# Reshaping a minibinder for a UspA domain-containing protein

The target, a UspA domain-containing protein from unclassified Candidatus Altiarchaeales: MAINTIICATKGSKGCKIAEDKAIEIAKENNSKLIFLYVIDTKFMEKARGGGGWAKDDAVSGLKNIGGVIIDIAKEKAIEMGMSPDDVLTEERNGDIASQIKNSAEEHNADLVVIGHPESDAGFLERHLISKEGTESFVKRLKEKIGCEVMIV

The starting binder, 74 residues long: NAVDAIIDILKIYAEENDPLRLALEALEAVKKIKDPEEALKEANEYIDKNVKDEEDKKILKRIAEKFIEELKKQ

Predicted starting complex, target first:
């Protein structure tokens, strides 16, 4: 199977950095286009806002700044490791994380999605959800939803 | 405002051993410094002293720059 387009979903955590490194290696081996994707989880943000004195748009703006830095540095790493700048893209989306990874994969005709292990990348709510249903069940649902080949590192 | 939202959200996302927890600590410490250039200098010094990984340093220093830019807009 040809691997022409790879999406690496990342939040900049230690587990995500491992996934970034793996996605770069695969992209170099296959001369693939590589897209670093950051998803702003607005459903989690709505729940978090309940105790804060700020508007949702302020939170979205702040996370775009953080997410932008994370994926820009991932792109710089890919170029330093030998990828052509023309083959490396960055993207920000907002919404449900699994849904937006699926949407990105569909829009880019991705052949592979590379993701860090959920426990290493999970935020507070995601760790809670994994704890209730188990890591294996969460990973299975994510793979089924995304709809293309998924590598969990 | 966006600054307060960033801090509150980072408090929720900040976990043990999460690189973003160090960003949160640096940003909370410098939020009270009124001179943006002094605040950025103090944040960069905190990051240099407490963060060993070079990629983490790059990420955290650029986040500090973005945070200071948001402070200036207030």
């Amino acid at each position: 199977m040809a691997i022409n387009t790879i999406i690496c979903a990342t939040k900049g955590s230690k587990g995500c950095k491992i996934a970034e490194d793996k996605a770069i290696e695969i992209a170099k081996e296959n001369n693939s286009k590589l897209i670093f994707l950051y998803v702003i989880d607005t459903k989690f943000m709505e729940k978090a806002r309940g105790g804060g004195g700020w508007a949702k748009d302020d939170a979205v703006s702040g996370l775009k700044n953080i997410g932008g830095v994370i994926i820009d540095i991932a792109k710089e790493k890919a170029i330093e490791m030998g990828m052509s700048p023309d083959d490396v893209l960055t993207e920000e989306r907002n919404g449900d994380i699994a849904s937006q990874i699926k949407n990105s994969a569909e829009e880019h005709n991705a052949d592979l999605v590379v993701i860090g292990h959920p426990e290493s990348d999970a935020g507070f709510l995601e760790r809670h959800l994994i704890s209730k249903e188990g890591t294996e069940s969460f990973v299975k649902r994510l793979k089924e939803k995304i709809g293309c080949e998924v590598m969990i590192v | 405002n966006a600054v307060d939202a960033i801090i509150d959200i980072l408090k929720i996302y900040a976990e043990e051993n999460d690189p973003l927890r160090l960003a949160l600590e640096a940003l909370e410490a410098v939020k009270k410094i009124k001179d943006p250039e002094e605040a950025l200098k103090e944040a960069n010094e905190y990051i240099d002293k407490n963060v060993k990984d070079e990629e983490d340093k790059k990420i955290l220093k650029r986040i500090a720059e973005k945070f200071i830019e948001e402070l200036k807009k207030q």

The site centres on a hydrophobic patch of the target that includes F44, W54, L63, I66, V69 and I73. Charged target residues, among them K17, E76, K77, E80 and R127, line its edges. The starting binder covers this surface mainly with helices 1 and 4.

All structures and effects here come from comparing computed models, not from measurements. Each step makes replacements in the parent sequence, meaning the best binder so far.

## Step 1: I59Y

Problem: What does I59Y, an aromatic replacement in binder helix 4, do?

Solution: It is predicted to be deleterious. Binder I59 rests against target I73, whereas the variant cannot be placed reliably. Tyrosine may be too bulky here, but there are no dependable contacts to confirm that. I59 stays.

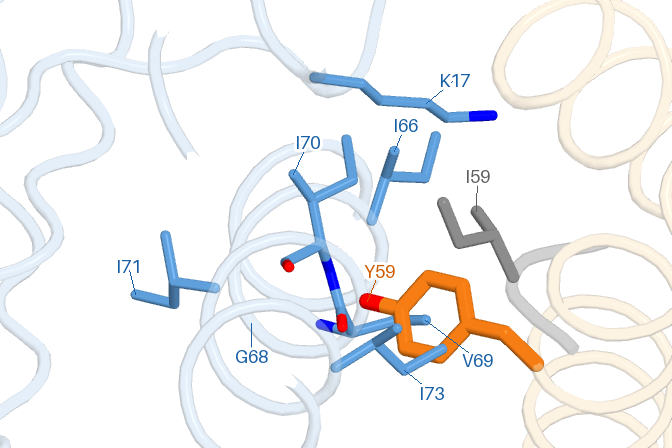
I59Y laid onto the parent's pose near target V69, I70 and I73, with the old side chain gray, the new one orange and target residues blue. The close-ups each come from a single predicted structure, whose polar contacts are dashed; the discussion ignores those that don't recur across predictions.

## Step 2: E15I

Problem: How does the binder respond when E15I removes a charge from helix 1?

Solution: The replacement is predicted to be neutral. Binder E15 forms a salt bridge with target R127, while isoleucine finds no lasting partner. Neighbouring binder E16 now leans on that arginine, which may offset the loss. The parent sequence is kept.

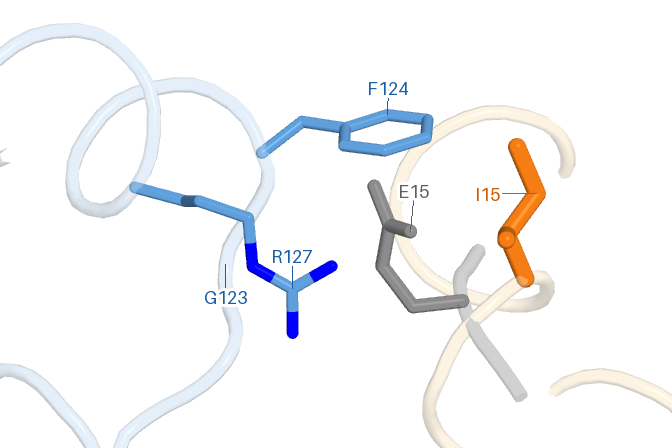
E15I beside target G123, F124 and R127.

## Step 3: L20Y/E69D

Problem: What comes of L20Y/E69D, in helices 2 and 4?

Solution: The modelled interface improves. Neither original residue has a stable target contact, nor does binder D69, and binder Y20 only grazes target I70. Elsewhere, binder I9 gains target G62 and I66, and binder N1 forms a backbone hydrogen bond with target G53, although other contacts lapse. The benefit may therefore be indirect, and neither replacement can claim it alone. Both are carried forward.

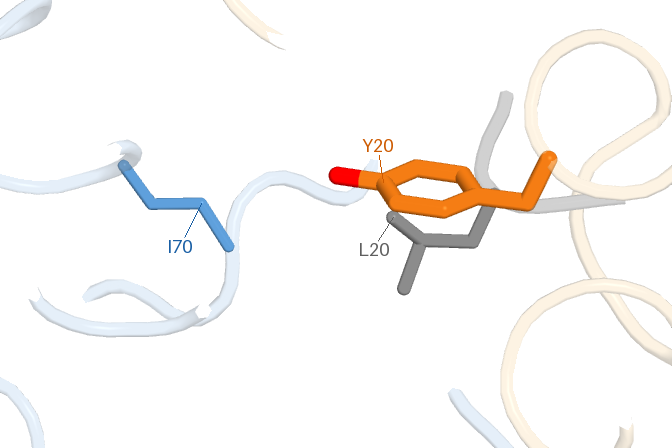
L20Y next to target I70.

## Step 4: N1G/Y13Q/E55I

Problem: Where does N1G/Y13Q/E55I take the new parent sequence?

Solution: The predicted effect is negative. Binder G1 lacks the hydrogen bonds that asparagine makes to target G53 and D58. Binder Q13 loses tyrosine's hydrogen bond to target Y38 and its packing against target I66. Binder I55 still touches target K17 but cannot keep the salt bridge to target K77. Any of these losses could matter, and the set is dropped.

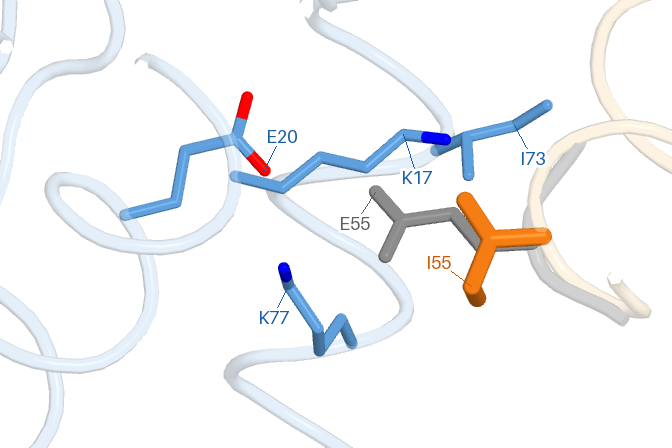
E55I among target K17, E20, I73 and K77.

## Step 5: Y13F/E16R/E55K/K66L

Problem: What happens with Y13F/E16R/E55K/K66L, which includes two charge reversals?

Solution: The modelled interaction gets much weaker, and no trustworthy arrangement emerges. In the parent sequence, binder E16 and E55 pair with target R127 and K77, so positive side chains could be repelled. Binder F13 also lacks the hydroxyl that bonds to target Y38, and K66L alters a contact with target N65 and V69. The causes cannot be separated, and nothing is kept.

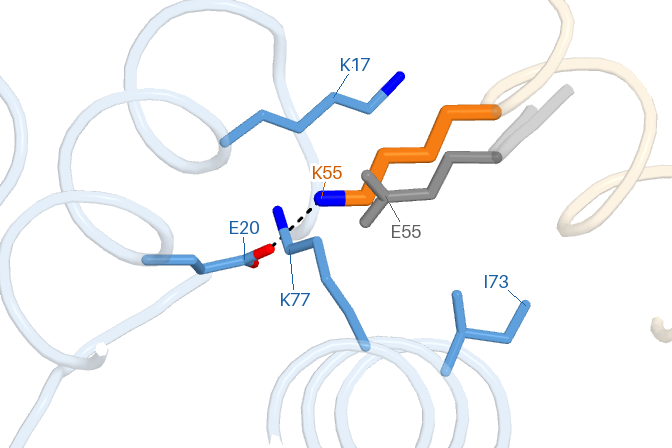
E55K with target K17, E20, I73 and K77.

## Step 6: I12E/E16D/E55R

Problem: How does I12E/E16D/E55R fare?

Solution: The modelled interface deteriorates. Binder D16 preserves the salt bridge to target R127. Binder R55 trades target K77 for a salt bridge with target E20 and a hydrogen bond to the backbone of target G12. Binder E12, however, gives up isoleucine's packing against target M45 and A48. A charge beside those nonpolar residues is a plausible cost, though it is not tested alone. The parent sequence stands.

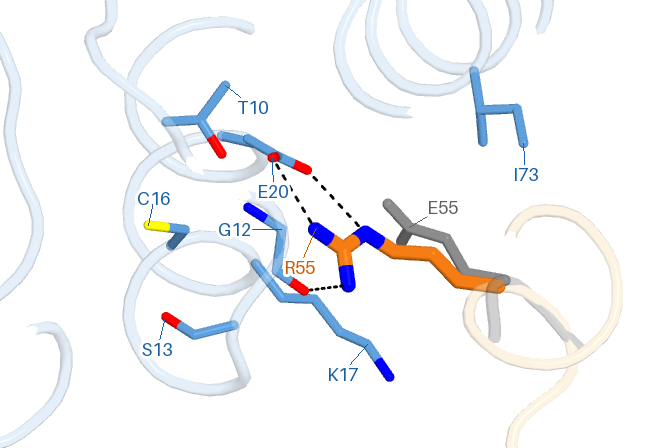
E55R near target G12, K17 and E20.

## Step 7: A2Y

Problem: What does A2Y do at the start of helix 1?

Solution: It is predicted to be deleterious. Alanine only brushes target D58, while tyrosine lies against target D58, S61 and G62. Meanwhile, binder N1 loses its backbone bond to target G53, and binder I12 leaves target M45. The local gain seems not to cover the losses elsewhere, so this variant is set aside.

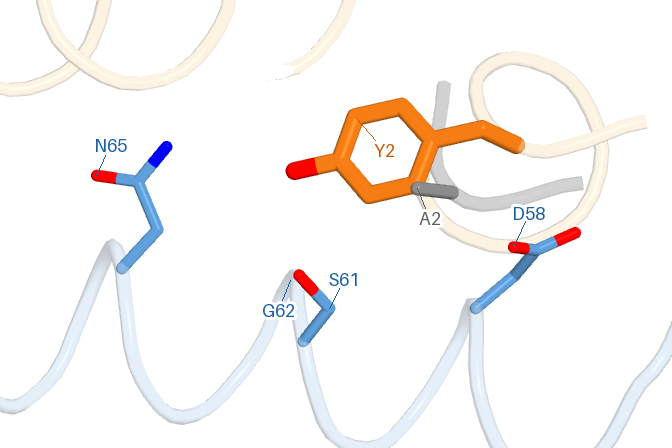
A2Y alongside target D58, S61, G62 and N65.

## Step 8: E16G

Problem: What follows when E16G removes a side chain at the end of helix 1?

Solution: The modelled interaction gets weaker. The salt bridge to target R127 disappears, and glycine merely skims target S13, K14 and A122. The binder also shifts, suggesting that the charge pair helps position this parent sequence, which is retained.

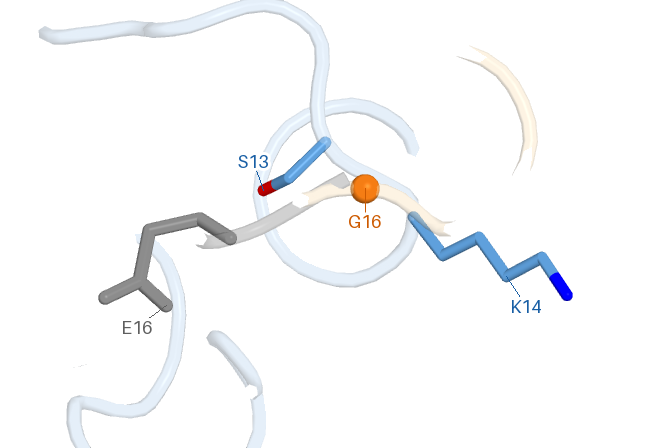
E16G near target S13 and K14, with the old binder laid onto the new pose.

## Step 9: E16I/I63Y/K66E

Problem: How does the interface respond to E16I/I63Y/K66E?

Solution: The predicted effect is negative. Binder I16 meets target F44 instead of pairing with target R127. Binder Y63 keeps target I66 and V69 and adds N65, while binder E66 largely loses lysine's packing against target N65 and V69. The binder moves, and its new nonpolar contacts apparently do not repay what is lost. The replacements are discarded.

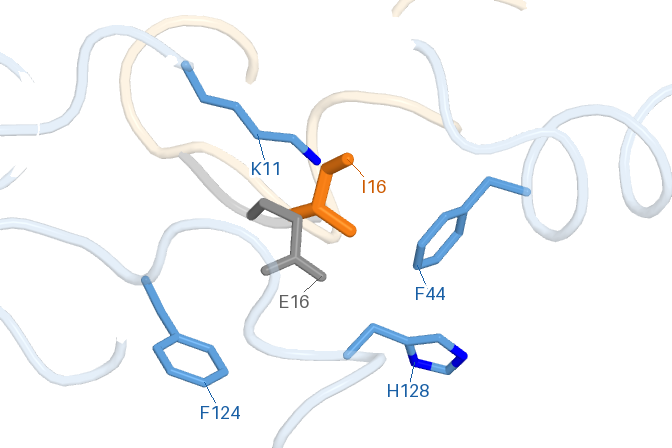
E16I near target K11, F44, F124 and H128, with the old binder laid onto the new pose.

## Step 10: I59P

Problem: What is the effect of I59P in helix 4?

Solution: The modelled interface deteriorates sharply. Proline still touches target I73 but loses target V69, and the salt bridge from binder D53 to target K17 breaks. Proline cannot donate a backbone hydrogen bond and may distort the helix. Together with I59Y, this suggests that the position suits a medium-sized aliphatic residue that fits a helix. I59 remains.

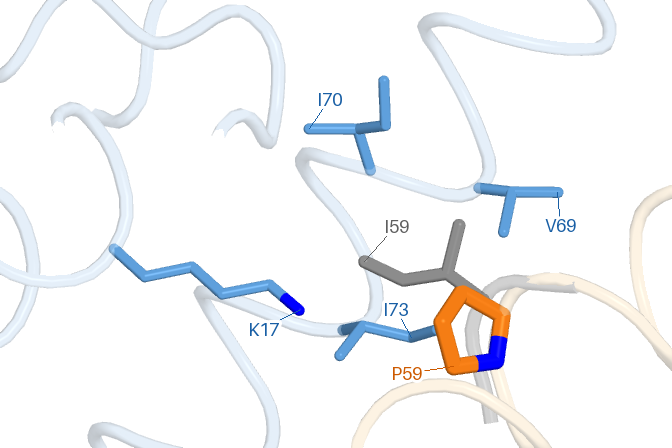
I59P facing target K17, V69, I70 and I73.

## Step 11: D53H

Problem: What does D53H change in the loop before helix 4?

Solution: The replacement is predicted to be deleterious. Binder D53 forms a salt bridge with target K17, whereas histidine, usually uncharged, makes no persistent contact. A negative charge probably suits this edge of the site, and the aspartate is kept.

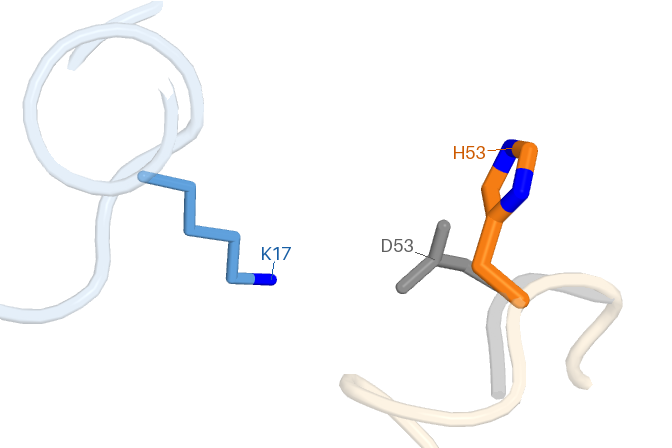
D53H beside target K17.

## Step 12: P19L

Problem: How does P19L, early in helix 2, play out?

Solution: The modelled interaction gets stronger. Proline has no stable contact, but leucine reaches target G12 and I70, plausibly extending the hydrophobic interface. Binder N17 also gains a hydrogen bond to the backbone of target K11. The bond from binder N1 to target G53 goes, so it appears dispensable. P19L joins the parent sequence.

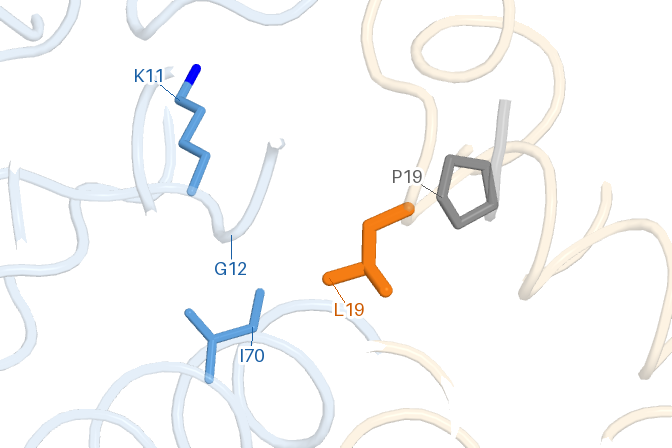
P19L with target K11, G12 and I70, the old binder laid onto the new pose.

## Step 13: D8A/L19K/Y20D/F67V

Problem: What results from D8A/L19K/Y20D/F67V?

Solution: The predicted effect is strongly negative. In the parent sequence, binder Y20 now hydrogen-bonds to target Y38 and rests on target I66, while binder L19 covers target I70. Their charged replacements lose these contacts, perhaps because burying charge on a nonpolar surface is costly. Binder A8 also loses a hydrogen bond to target W54, binder V67 no longer reaches target N65 and I66, and the binder shifts. None is adopted.

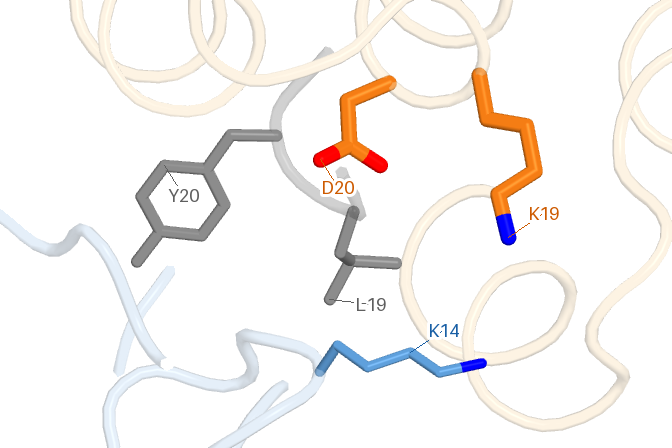
Y20D and L19K near target K14, with the old binder laid onto the new pose.

## Step 14: A5W/L10Y/Y20I/I59E

Problem: What does A5W/L10Y/Y20I/I59E do across three helices?

Solution: It is predicted to be highly deleterious, leaving the binder's placement uncertain. Binder A5 sits against target W54 and D58, and binder L10 against target I66, where larger rings may not fit. Y20I removes the hydroxyl that bonds to target Y38, and I59E puts a charge where the binder meets target I73. These are only candidate causes. The parent sequence is unchanged.

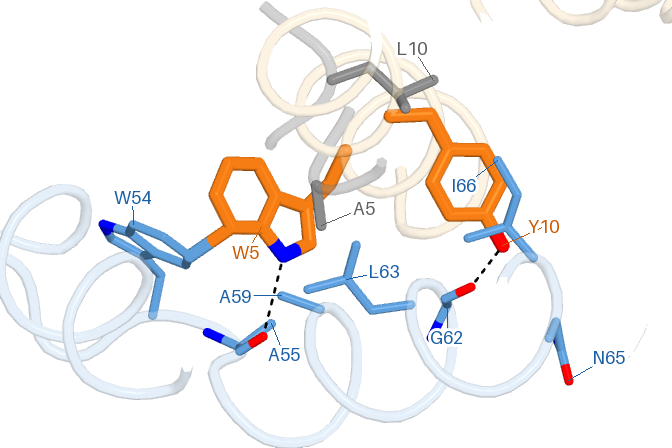
A5W and L10Y near target W54, A59, L63 and I66.

## Step 15: A2Y/I6V/E16G/E70Q

Problem: How does the combination A2Y/I6V/E16G/E70Q behave?

Solution: It is predicted to be beneficial. Binder Y2 lies against target D58 and hydrogen-bonds to target N65. Binder V6 loosens its contact with target G62, binder G16 gives up packing against target E126 and R127, and binder position 70 stays marginal.

The contacts do not fully explain the gain. A2Y and E16G each have a negative predicted effect alone in an earlier parent sequence, so context, perhaps P19L or the accompanying replacements, seems to matter. All four are carried forward.

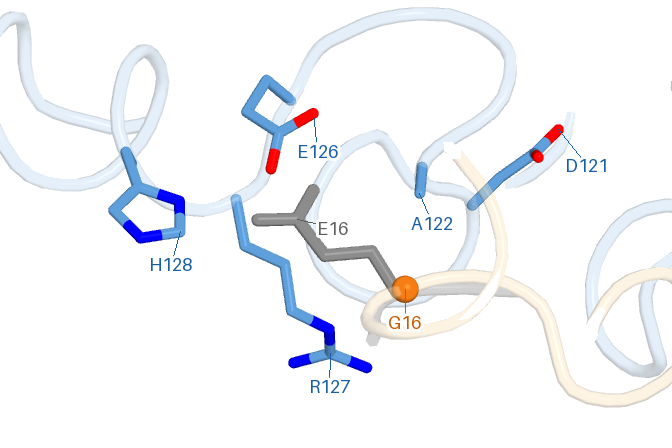
E16G near target D121, A122, E126 and R127.

## Step 16: Y2V/D8E/Y20F/K66A

Problem: What is the outcome of Y2V/D8E/Y20F/K66A?

Solution: The modelled interaction gets weaker. Binder V2 and F20 keep packing against target D58 and I66 respectively, but lose the hydrogen bonds to target N65 and Y38. Binder E8 still meets target W54, while binder A66 falls short of target V69. The tyrosine hydroxyls may be worth more than the added packing, such as binder F20 against target I70, though neither is tested alone. The set is dropped.

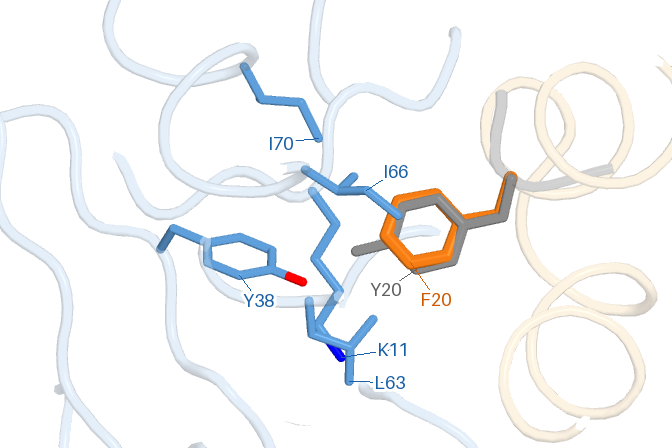
Y20F among target Y38, L63, I66 and I70.

## Step 17: Y13M/A23L/Q70F

Problem: What does Y13M/A23L/Q70F do to the interface?

Solution: The predicted effect is positive. Binder M13 preserves tyrosine's contacts with target F44 and L63, and binder L23 reaches target I66, which alanine does not. Binder F70, like glutamine, only grazes target S61 and N65. Fuller coverage of the hydrophobic patch is a reasonable explanation, but the credit belongs to the set. All three are kept.

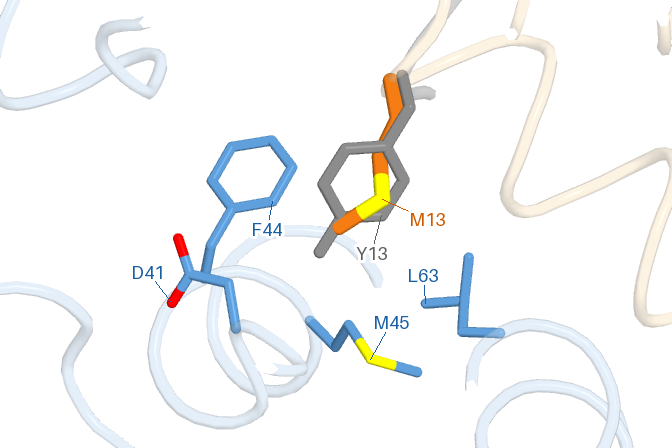
Y13M beside target D41, F44, M45 and L63.

## The final design: A2Y/I6V/Y13M/E16G/P19L/L20Y/A23L/E69D/E70F

Step 17 gives the best design overall. Its interface is modelled with confidence, and its predicted interaction is much stronger than that of the starting binder.

The final sequence: NYVDAVIDILKIMAEGNDLYRLLLEALEAVKKIKDPEEALKEANEYIDKNVKDEEDKKILKRIAEKFIDFLKKQ

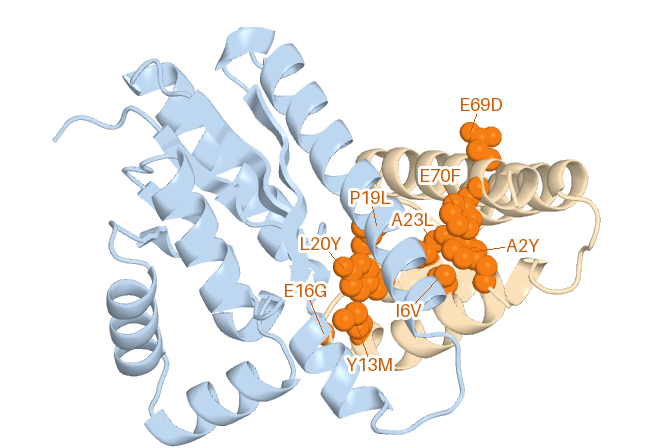
The final complex, with the target pale blue, the binder pale orange and side chains that differ from the start as orange spheres.

## What this target wants

The predictions favor a broad hydrophobic centre. Binder I9, I12 and M13 cover target F44, M45 and L63. Binder L19 and L23 reach target I70 and I66, while binder I59, I63 and F67 lie along target I66, V69 and I73. Tyrosines at binder positions 2 and 20 add hydrogen bonds to target N65 and Y38, although the value of the first depends on context.

Around that centre, the models favor complementary charges: acidic binder D53, E55 and D56 near target K17 and K77, and basic binder K58 and R62 opposite target E76 and E80. The salt bridge from binder E15 to target R127 looks optional, at least in the starting design.

The predictions argue against proline or tyrosine at binder position 59 and histidine at 53. More tentatively, since these replacements come in groups, they discourage charges at binder positions 12, 19, 20 and 59, large rings at 5 and 10, and giving up the acid at 55.